Antibody Fv variants against a right-handed beta helix protein

The target was a right-handed beta helix domain-containing protein from Bacteroidales, possibly a single domain of it.

Target sequence (residues cited without a prefix): MLLINSKDAFWNTEHVTVYDSELIGEYLGWHSHNLRLVNCKISSTQPLCYAHDFVMENCVMADDADLCFEYSSINATIKSLVHSVKNSRSGSIMAESYGEIILDENIKAPGNCELRLWDNTTCFNQ

Starting Fv (heavy chain H: and light chain L:, each numbered sequentially): VH: EVQLVESGGGLVQPGGSLRLSCAASEFTFSSYNMSWVRQAPGKGLEWVSVIEKDGDAYYADSVKGRFTISRDNSKNTLYLQMNSLRAEDTGVYYCARLYHFPPLYWGQGTLVTVSS VL: DIQMTQSPSSLSASVGDRVTITCQASQDIHTYVNWYQQKPGKAPKLLIFDGDLVYTGVPSRFSASGSGTDFTFTISSLQPEDIATYYCHQALKRVQTFGQGTRLEIK

Here is the predicted structure of the unmutated complex.
Amino acid sequence: MLLINSKDAFWNTEHVTVYDSELIGEYLGWHSHNLRLVNCKISSTQPLCYAHDFVMENCVMADDADLCFEYSSINATIKSLVHSVKNSRSGSIMAESYGEIILDENIKAPGNCELRLWDNTTCFNQ
Amino acid sequence: EVQLVESGGGLVQPGGSLRLSCAASEFTFSSYNMSWVRQAPGKGLEWVSVIEKDGDAYYADSVKGRFTISRDNSKNTLYLQMNSLRAEDTGVYYCARLYHFPPLYWGQGTLVTVSS
Amino acid sequence: DIQMTQSPSSLSASVGDRVTITCQASQDIHTYVNWYQQKPGKAPKLLIFDGDLVYTGVPSRFSASGSGTDFTFTISSLQPEDIATYYCHQALKRVQTFGQGTRLEIK
Repeated sequence: MLLINSKDAFWNTEHVTVYDSELIGEYLGWHSHNLRLVNCKISSTQPLCYAHDFVMENCVMADDADLCFEYSSINATIKSLVHSVKNSRSGSIMAESYGEIILDENIKAPGNCELRLWDNTTCFNQ
Repeated sequence: EVQLVESGGGLVQPGGSLRLSCAASEFTFSSYNMSWVRQAPGKGLEWVSVIEKDGDAYYADSVKGRFTISRDNSKNTLYLQMNSLRAEDTGVYYCARLYHFPPLYWGQGTLVTVSS
Repeated sequence: DIQMTQSPSSLSASVGDRVTITCQASQDIHTYVNWYQQKPGKAPKLLIFDGDLVYTGVPSRFSASGSGTDFTFTISSLQPEDIATYYCHQALKRVQTFGQGTRLEIK
């Protein structure tokens, strides 16, 4: 299990896959293209904003990972609560639960991001 | 609604100093990155400096070493200390609240004139 | 610092015209380009951010595209109220830069 503790980790990366890691630090993965996280734990605020074609598989979001995925195109499976998701651009997320789903008025209709639960009973749209 | 009110502009001689203030209200000041942007009369916009919510500060090459951005979260106030002023520093100075990094909410500006 | 070079410096067009303004970055900045409108005596207004995301309240005739070093801002059908100076702006990292501006006038 690799520990990465750095502000702005994986900014502007292309075609990077990270396995079995704990990722700590604000603004994780901003402006990445084809970043893929597999079996990772994500901490700290505003992770994975402005991400393009981002993929997350079997990941856990820590309690302090809030305001996630803003303006991102994302396909994610998350084995935890997502404490808040804000203004996601497109794609789909499957999570155990969602604390807060934020769609504010800073942007015209950025597209559709489906937010689903593992129990397959509810679909939210951003 | 977000309010930003700049003050402290005025006439100053080359080599002099000024301190600009920006009073912020109607939002949680400590949660936002803040910038100064200036504009010489009849000229384009020039980004000057940013201070992040954690206190990290960054500067344009044209002002580095002469200007210091700071914030006092207890007073909801952004500052710009300007030293060793030059004629080319003349302009309207805008305070801005960023949305992530782009300036989004702007004050109306305060004029700084550096002239003999 | 990253240089942003706008073209043209000024432009005159008729109502209904398609207007195109370009911006070139001195290095690869991916999509981290924002576009601002400024009318005389007013603070700038954000129109488009992160390459092509249209800010709330901005009319649909405004659009932008590009990645890397070459970026384009378009007004599909010019309106009288679009008289302004337009700026591109880069925010790749913490140090930011504006283009020199394009003054747009109606014939």

All structures and binding effects described here were predicted by computation, and none was measured.

Variant 1. Changing L:Arg94 to Tyr in CDR-L3 weakened predicted binding relative to the starting design, which remained the template. The arginine had formed a salt bridge with Asp8 and rested against Trp11, despite the like charge of nearby Lys7. The variant could not be placed reliably on the target, so its contacts were unknown. Tyrosine cannot pair with aspartate by charge, which may explain the loss.

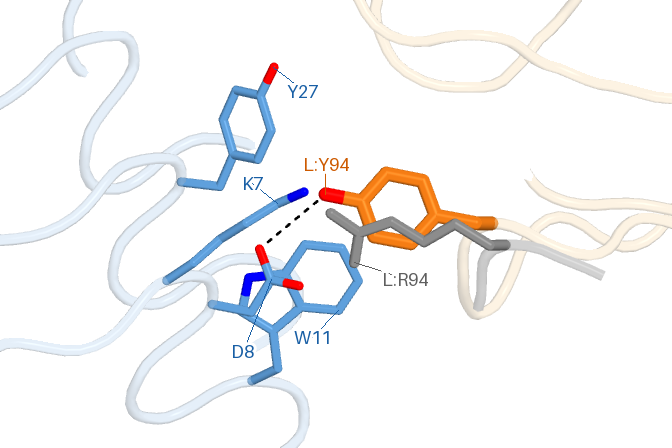
L:Arg94 to Tyr near Lys7, Asp8, Trp11 and Tyr27, with the old side chain in gray, the new one in orange and target residues in blue. These views use one predicted model apiece and draw its polar contacts as dashes; the description keeps to bonds found in a majority of the models.

Variant 2. The CDR-L2 edit L:Asp50 to Glu left predicted binding about the same and was not retained. Aspartate had contacted Tyr50 and formed a salt bridge with Arg89. The longer glutamate kept the Tyr50 contact but hydrogen-bonded to His31 instead of pairing with Arg89. L:Asp52 and L:Leu53 also lost hold of Arg89, and the bond from H:Lys53 to Gln46 disappeared. The new His31 interaction may have offset these losses.

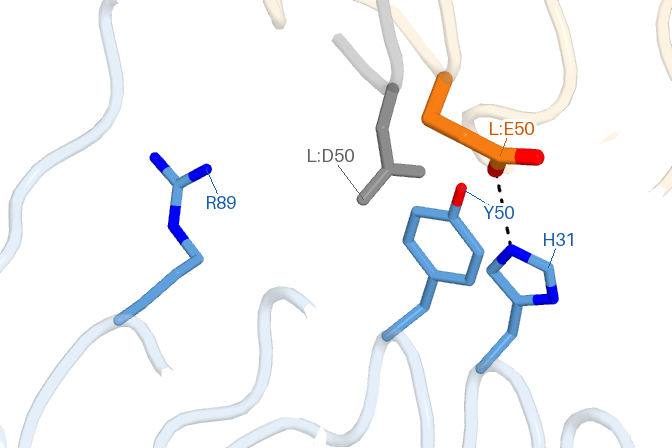
L:Asp50 to Glu, shown with His31, Tyr50 and Arg89.

Variant 3. Combining H:Tyr99 to Trp, L:Asp50 to Leu and L:Val54 to Ile gave a poorer predicted binder, and the template was kept. H:Tyr99, in CDR-H3, had hydrogen-bonded to Glu70 and Tyr71 and lain against Asn106. In CDR-L2, L:Asp50 had paired with Arg89, while L:Val54 had contacted Lys108 and shared a backbone hydrogen bond with it. No dependable model of the complex emerged, and this variant alone could not assign the loss to any one edit.

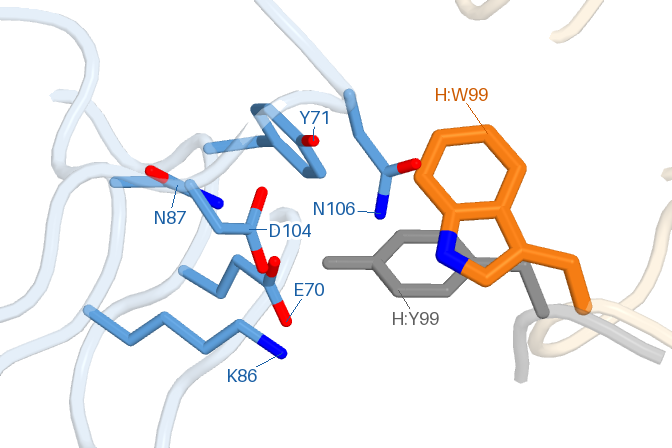
H:Tyr99 to Trp, shown with Glu70, Tyr71, Lys86, Asn87, Asp104 and Asn106.

Variant 4. On its own, L:Asp50 to Leu was also expected to reduce affinity and was discarded. The binding geometry again became uncertain. Leucine can neither pair with Arg89, as aspartate did, nor hydrogen-bond to His31, as glutamate did, suggesting that the position needed a polar or acidic group. This edit could have accounted for the preceding result, leaving the effects of the other two unresolved.

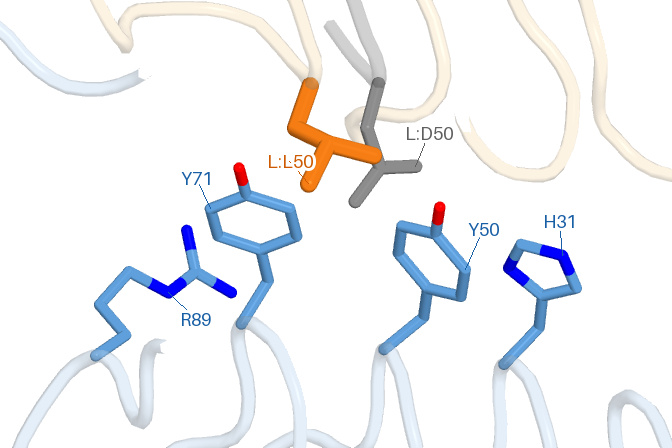
L:Asp50 to Leu, shown with His31, Tyr50, Tyr71 and Arg89.

Variant 5. With H:Asn33 to Gln in CDR-H1, predicted binding was weaker, so the template stood. The asparagine had only grazed Tyr27, yet lengthening it by one methylene group left the Fv without a trustworthy placement. So light a contact did not explain the result, although the site may have had little room for a longer side chain.

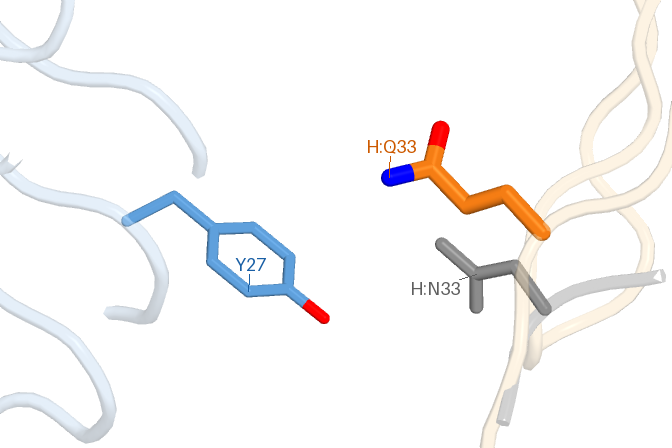
H:Asn33 to Gln, shown with Tyr27.

Variant 6. Changing L:Lys93 to Phe in CDR-L3 produced a large predicted gain, and this variant became the template. Lysine had made no persistent contact with the target, and phenylalanine merely brushed Asn12. The neighboring L:Leu92 came to rest against His31, while H:His100 lost its hydrogen bond to Gln46. These small shifts did not account for the size of the gain. Removing a charge or reshaping the loop may have helped indirectly.

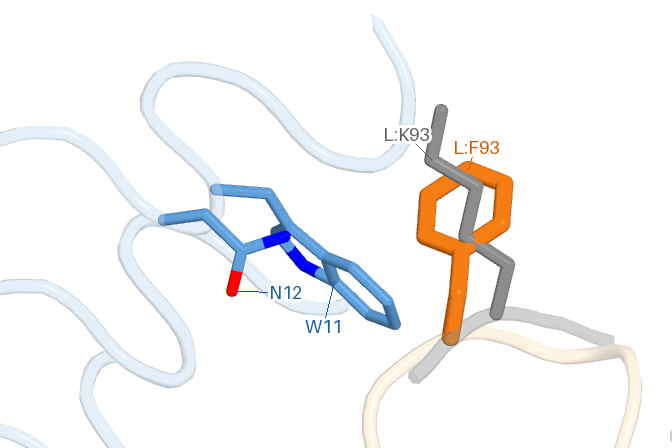
L:Lys93 to Phe, shown with Trp11 and Asn12.

Variant 7. Together, H:Leu104 to Tyr, L:Tyr55 to Met and L:Leu92 to Tyr were expected to enhance affinity, and all three entered the template. In CDR-H3, H:Tyr104 lay against Asn106 and hydrogen-bonded to it, where leucine had made no lasting contact. In CDR-L2, L:Met55 kept the Asn106 contact and added Ile107, a suitable partner for a flexible nonpolar side chain. In CDR-L3, L:Tyr92 extended the His31 contact to Asn12 and made backbone hydrogen bonds with both.

Elsewhere, H:Tyr99 traded its hydrogen bond to Glu70 for one to Asp104, and L:Phe49 reached Tyr50. Broader coverage of the target plausibly contributed, but no edit could be credited individually.

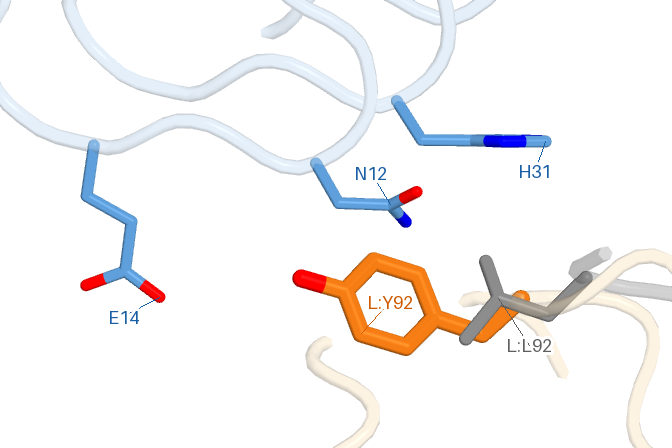
L:Leu92 to Tyr, shown with Asn12, Glu14 and His31.

Variant 8. Changing L:Tyr32 to Arg in CDR-L1 caused a large predicted loss and was not carried forward. The tyrosine had nestled against His31, His33 and His52 and hydrogen-bonded to the backbone of Tyr50. Arginine kept that bond and lay against Tyr50, but gave up the histidine contacts and brought a positive charge close to Arg89. L:Tyr92 also lost its backbone bond to His31, although L:His30 gained a hydrogen bond to His33. Lost ring contacts and charge repulsion were the likely causes.

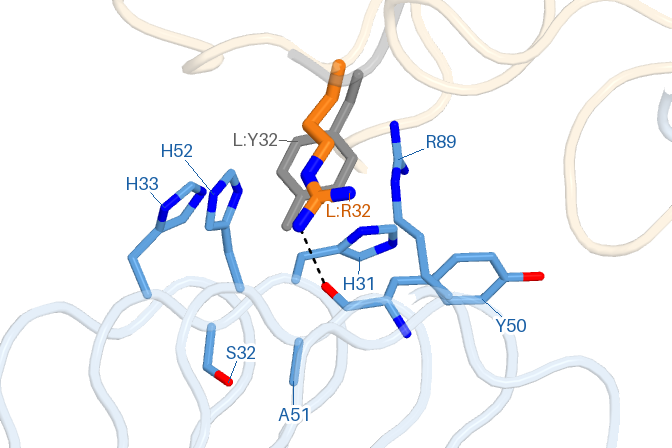
L:Tyr32 to Arg, shown with His31, Ser32, His33, Tyr50, Ala51, His52 and Arg89.

Variant 9. Changing L:Tyr32 to Phe made little difference to predicted binding, and the template kept tyrosine. Phenylalanine lost the hydrogen bond to the Tyr50 backbone but still contacted His31, His33 and His52, as well as Tyr50. H:Tyr99 eased away from Asp104 and Ile107. Read alongside the arginine variant, this suggested that an uncharged aromatic ring mattered more here than the hydrogen bond.

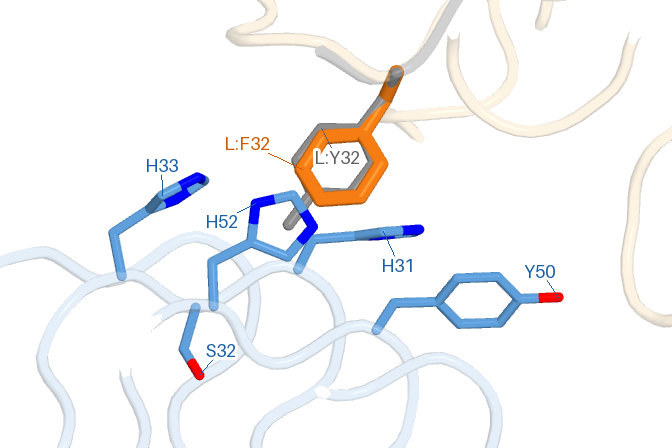
L:Tyr32 to Phe, shown with His31, Ser32, His33, Tyr50 and His52.

Variant 10. The CDR-H2 edit H:Lys53 to Met was neutral for predicted affinity and was set aside. Lysine had hydrogen-bonded to Gln46, whereas methionine only skimmed Gln46 and Tyr27. H:His100 regained its own bond to Gln46, so the lysine's bond appeared either replaceable or of little value.

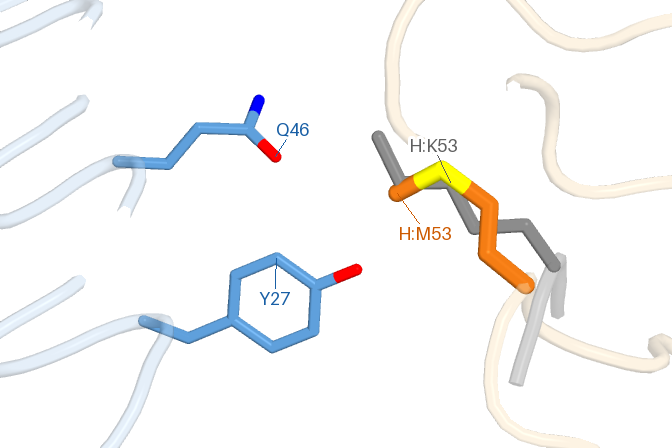
H:Lys53 to Met, shown with Tyr27 and Gln46.

Variant 11. Changing H:Pro102 to Leu in CDR-H3 yielded a better predicted binder, which became the template. Neither residue made sustained contact with the target. H:Asp54 no longer sat near the like-charged Glu26, but the hydrogen bonds from H:Lys53 to Gln46 and from H:Tyr99 to Asp104 were lost. The contacts thus offered no clear explanation. Removing proline's backbone constraint may have let the loop settle more favorably.

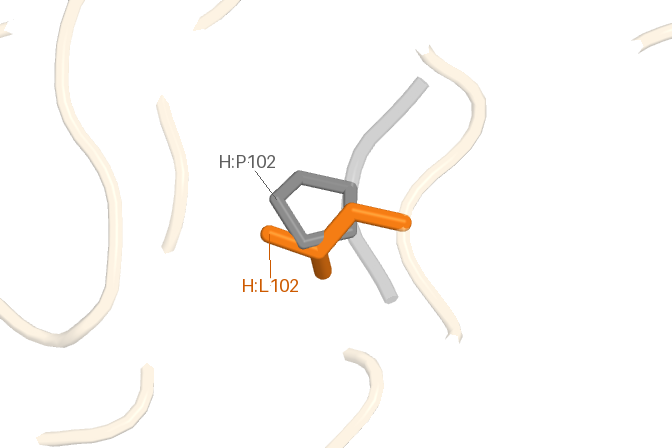
H:Pro102 to Leu, with no target residue close enough to be drawn.

Variant 12. After L:Thr31 to Ala in CDR-L1, predicted binding was essentially unchanged, as was the template. Threonine had made only a glancing contact with His52, and the smaller alanine made no regular contact. This side chain seemed to contribute little.

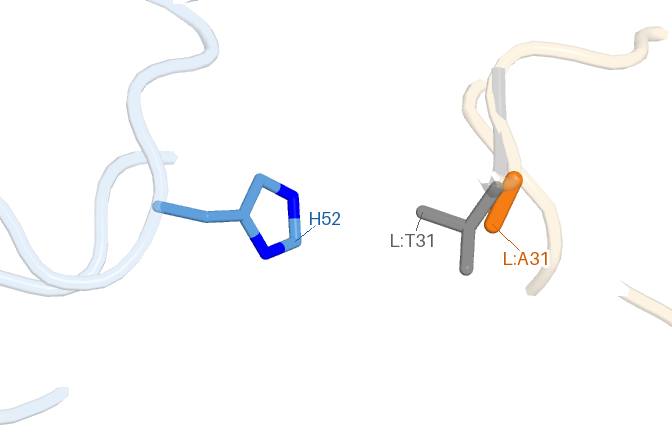
L:Thr31 to Ala, shown with His52.

Variant 13. The framework edit L:Phe49 to Tyr led to weaker predicted binding and was dropped. Phenylalanine had sat against Tyr50, Tyr71 and Ile107. Tyrosine kept the latter two and hydrogen-bonded to the Lys108 backbone, but lost Tyr50. L:Tyr32 gained hydrogen bonds to His33 and His52, while H:Asp54 returned to the vicinity of Glu26. The added bonds may not have repaid that repulsion and the cost of fitting a hydroxyl into a largely nonpolar site.

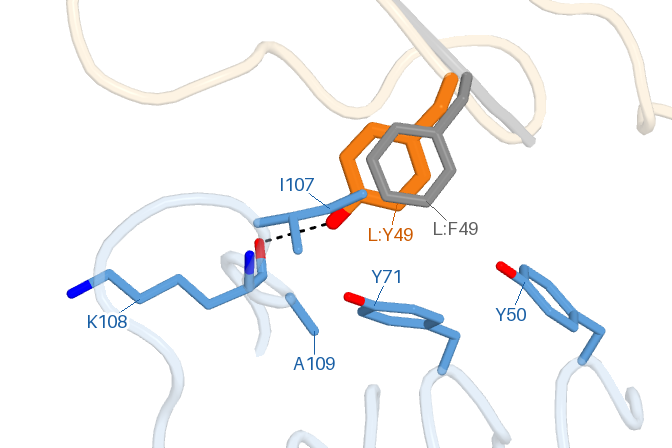
L:Phe49 to Tyr, shown with Tyr50, Tyr71, Ile107, Lys108 and Ala109.

Variant 14. Combining H:Ser31 to Asn, L:His30 to Phe and L:Thr31 to Ala brought no appreciable change in predicted affinity, and none was adopted. In CDR-H1, neither serine nor asparagine engaged the target consistently. In CDR-L1, L:Phe30 preserved the histidine's contacts with Glu14 and His33 but not its hydrogen bond to Glu14, and L:Ala31 again lost the light His52 contact. The Glu14 bond appeared dispensable, though offsetting effects could not be excluded.

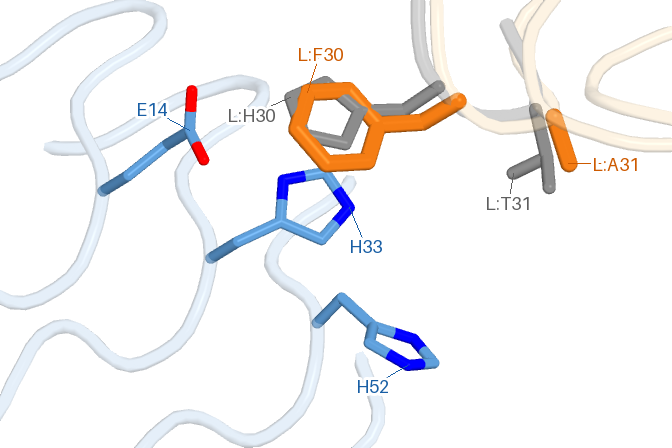
L:His30 to Phe and L:Thr31 to Ala, shown with Glu14, His33 and His52.

Variant 15. Changing L:Thr56 to Arg in CDR-L2 left predicted binding comparable to that of the template, which was retained. Threonine had hydrogen-bonded to the backbones of Glu105 and Ile107. Arginine lost the Ile107 bond but lay along Glu105 and Asn106 and added a salt bridge with Glu105. Both residues shared a backbone-to-backbone bond with Asn106. The cost of ordering a long, flexible side chain may have canceled the benefit of the charge pair.

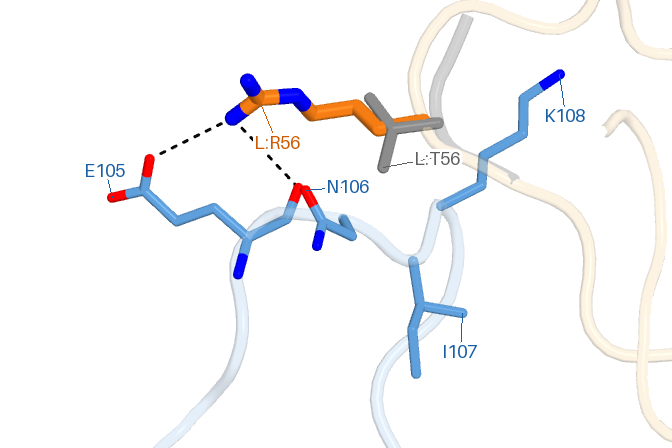
L:Thr56 to Arg, shown with Glu105, Asn106, Ile107 and Lys108.

Variant 11 was the best design overall, with a confidently modeled interface and much stronger predicted binding than the starting Fv. It carried H:Pro102 to Leu, H:Leu104 to Tyr, L:Tyr55 to Met, L:Leu92 to Tyr and L:Lys93 to Phe.

Final Fv: VH: EVQLVESGGGLVQPGGSLRLSCAASEFTFSSYNMSWVRQAPGKGLEWVSVIEKDGDAYYADSVKGRFTISRDNSKNTLYLQMNSLRAEDTGVYYCARLYHFLPYYWGQGTLVTVSS VL: DIQMTQSPSSLSASVGDRVTITCQASQDIHTYVNWYQQKPGKAPKLLIFDGDLVMTGVPSRFSASGSGTDFTFTISSLQPEDIATYYCHQAYFRVQTFGQGTRLEIK

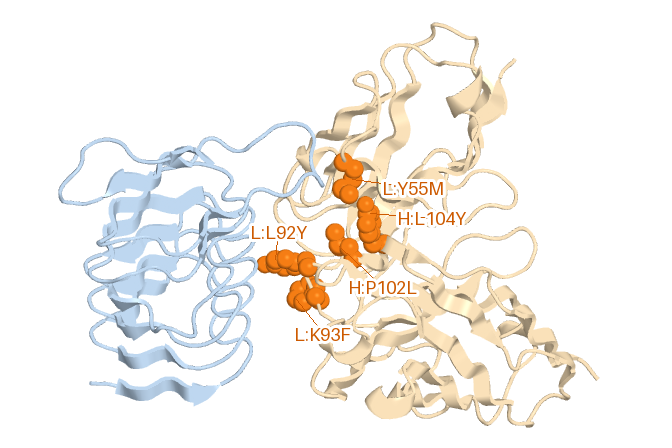
The final complex, with the target in pale blue, the binder in pale orange and side chains that differ from the start as orange spheres.

Overall, the predictions favored aromatic contacts flanked by complementary charges. H:Tyr99, H:His100 and H:Phe101 covered Trp11, Tyr27, Trp30, Tyr50, Glu70 and Tyr71. H:Glu52, H:Asp54 and H:Asp56 paired with Lys7, and L:Val54, L:Thr56 and L:Val58 hydrogen-bonded along Glu105 to Lys108, largely through backbone atoms. None of these contacts was shown to be individually necessary.

Single edits supported an aromatic ring at L:32 against the target's histidines, phenylalanine at L:49, an acid at L:50 near Arg89 and His31, and arginine at L:94 opposite Asp8. The models also preferred L:Phe93 and H:Leu102, despite their little or no direct contact, and H:Tyr104, L:Met55 and L:Tyr92 as a set. They disfavored arginine at L:32, an added hydroxyl at L:49, leucine at L:50, tyrosine at L:94 and glutamine at H:33.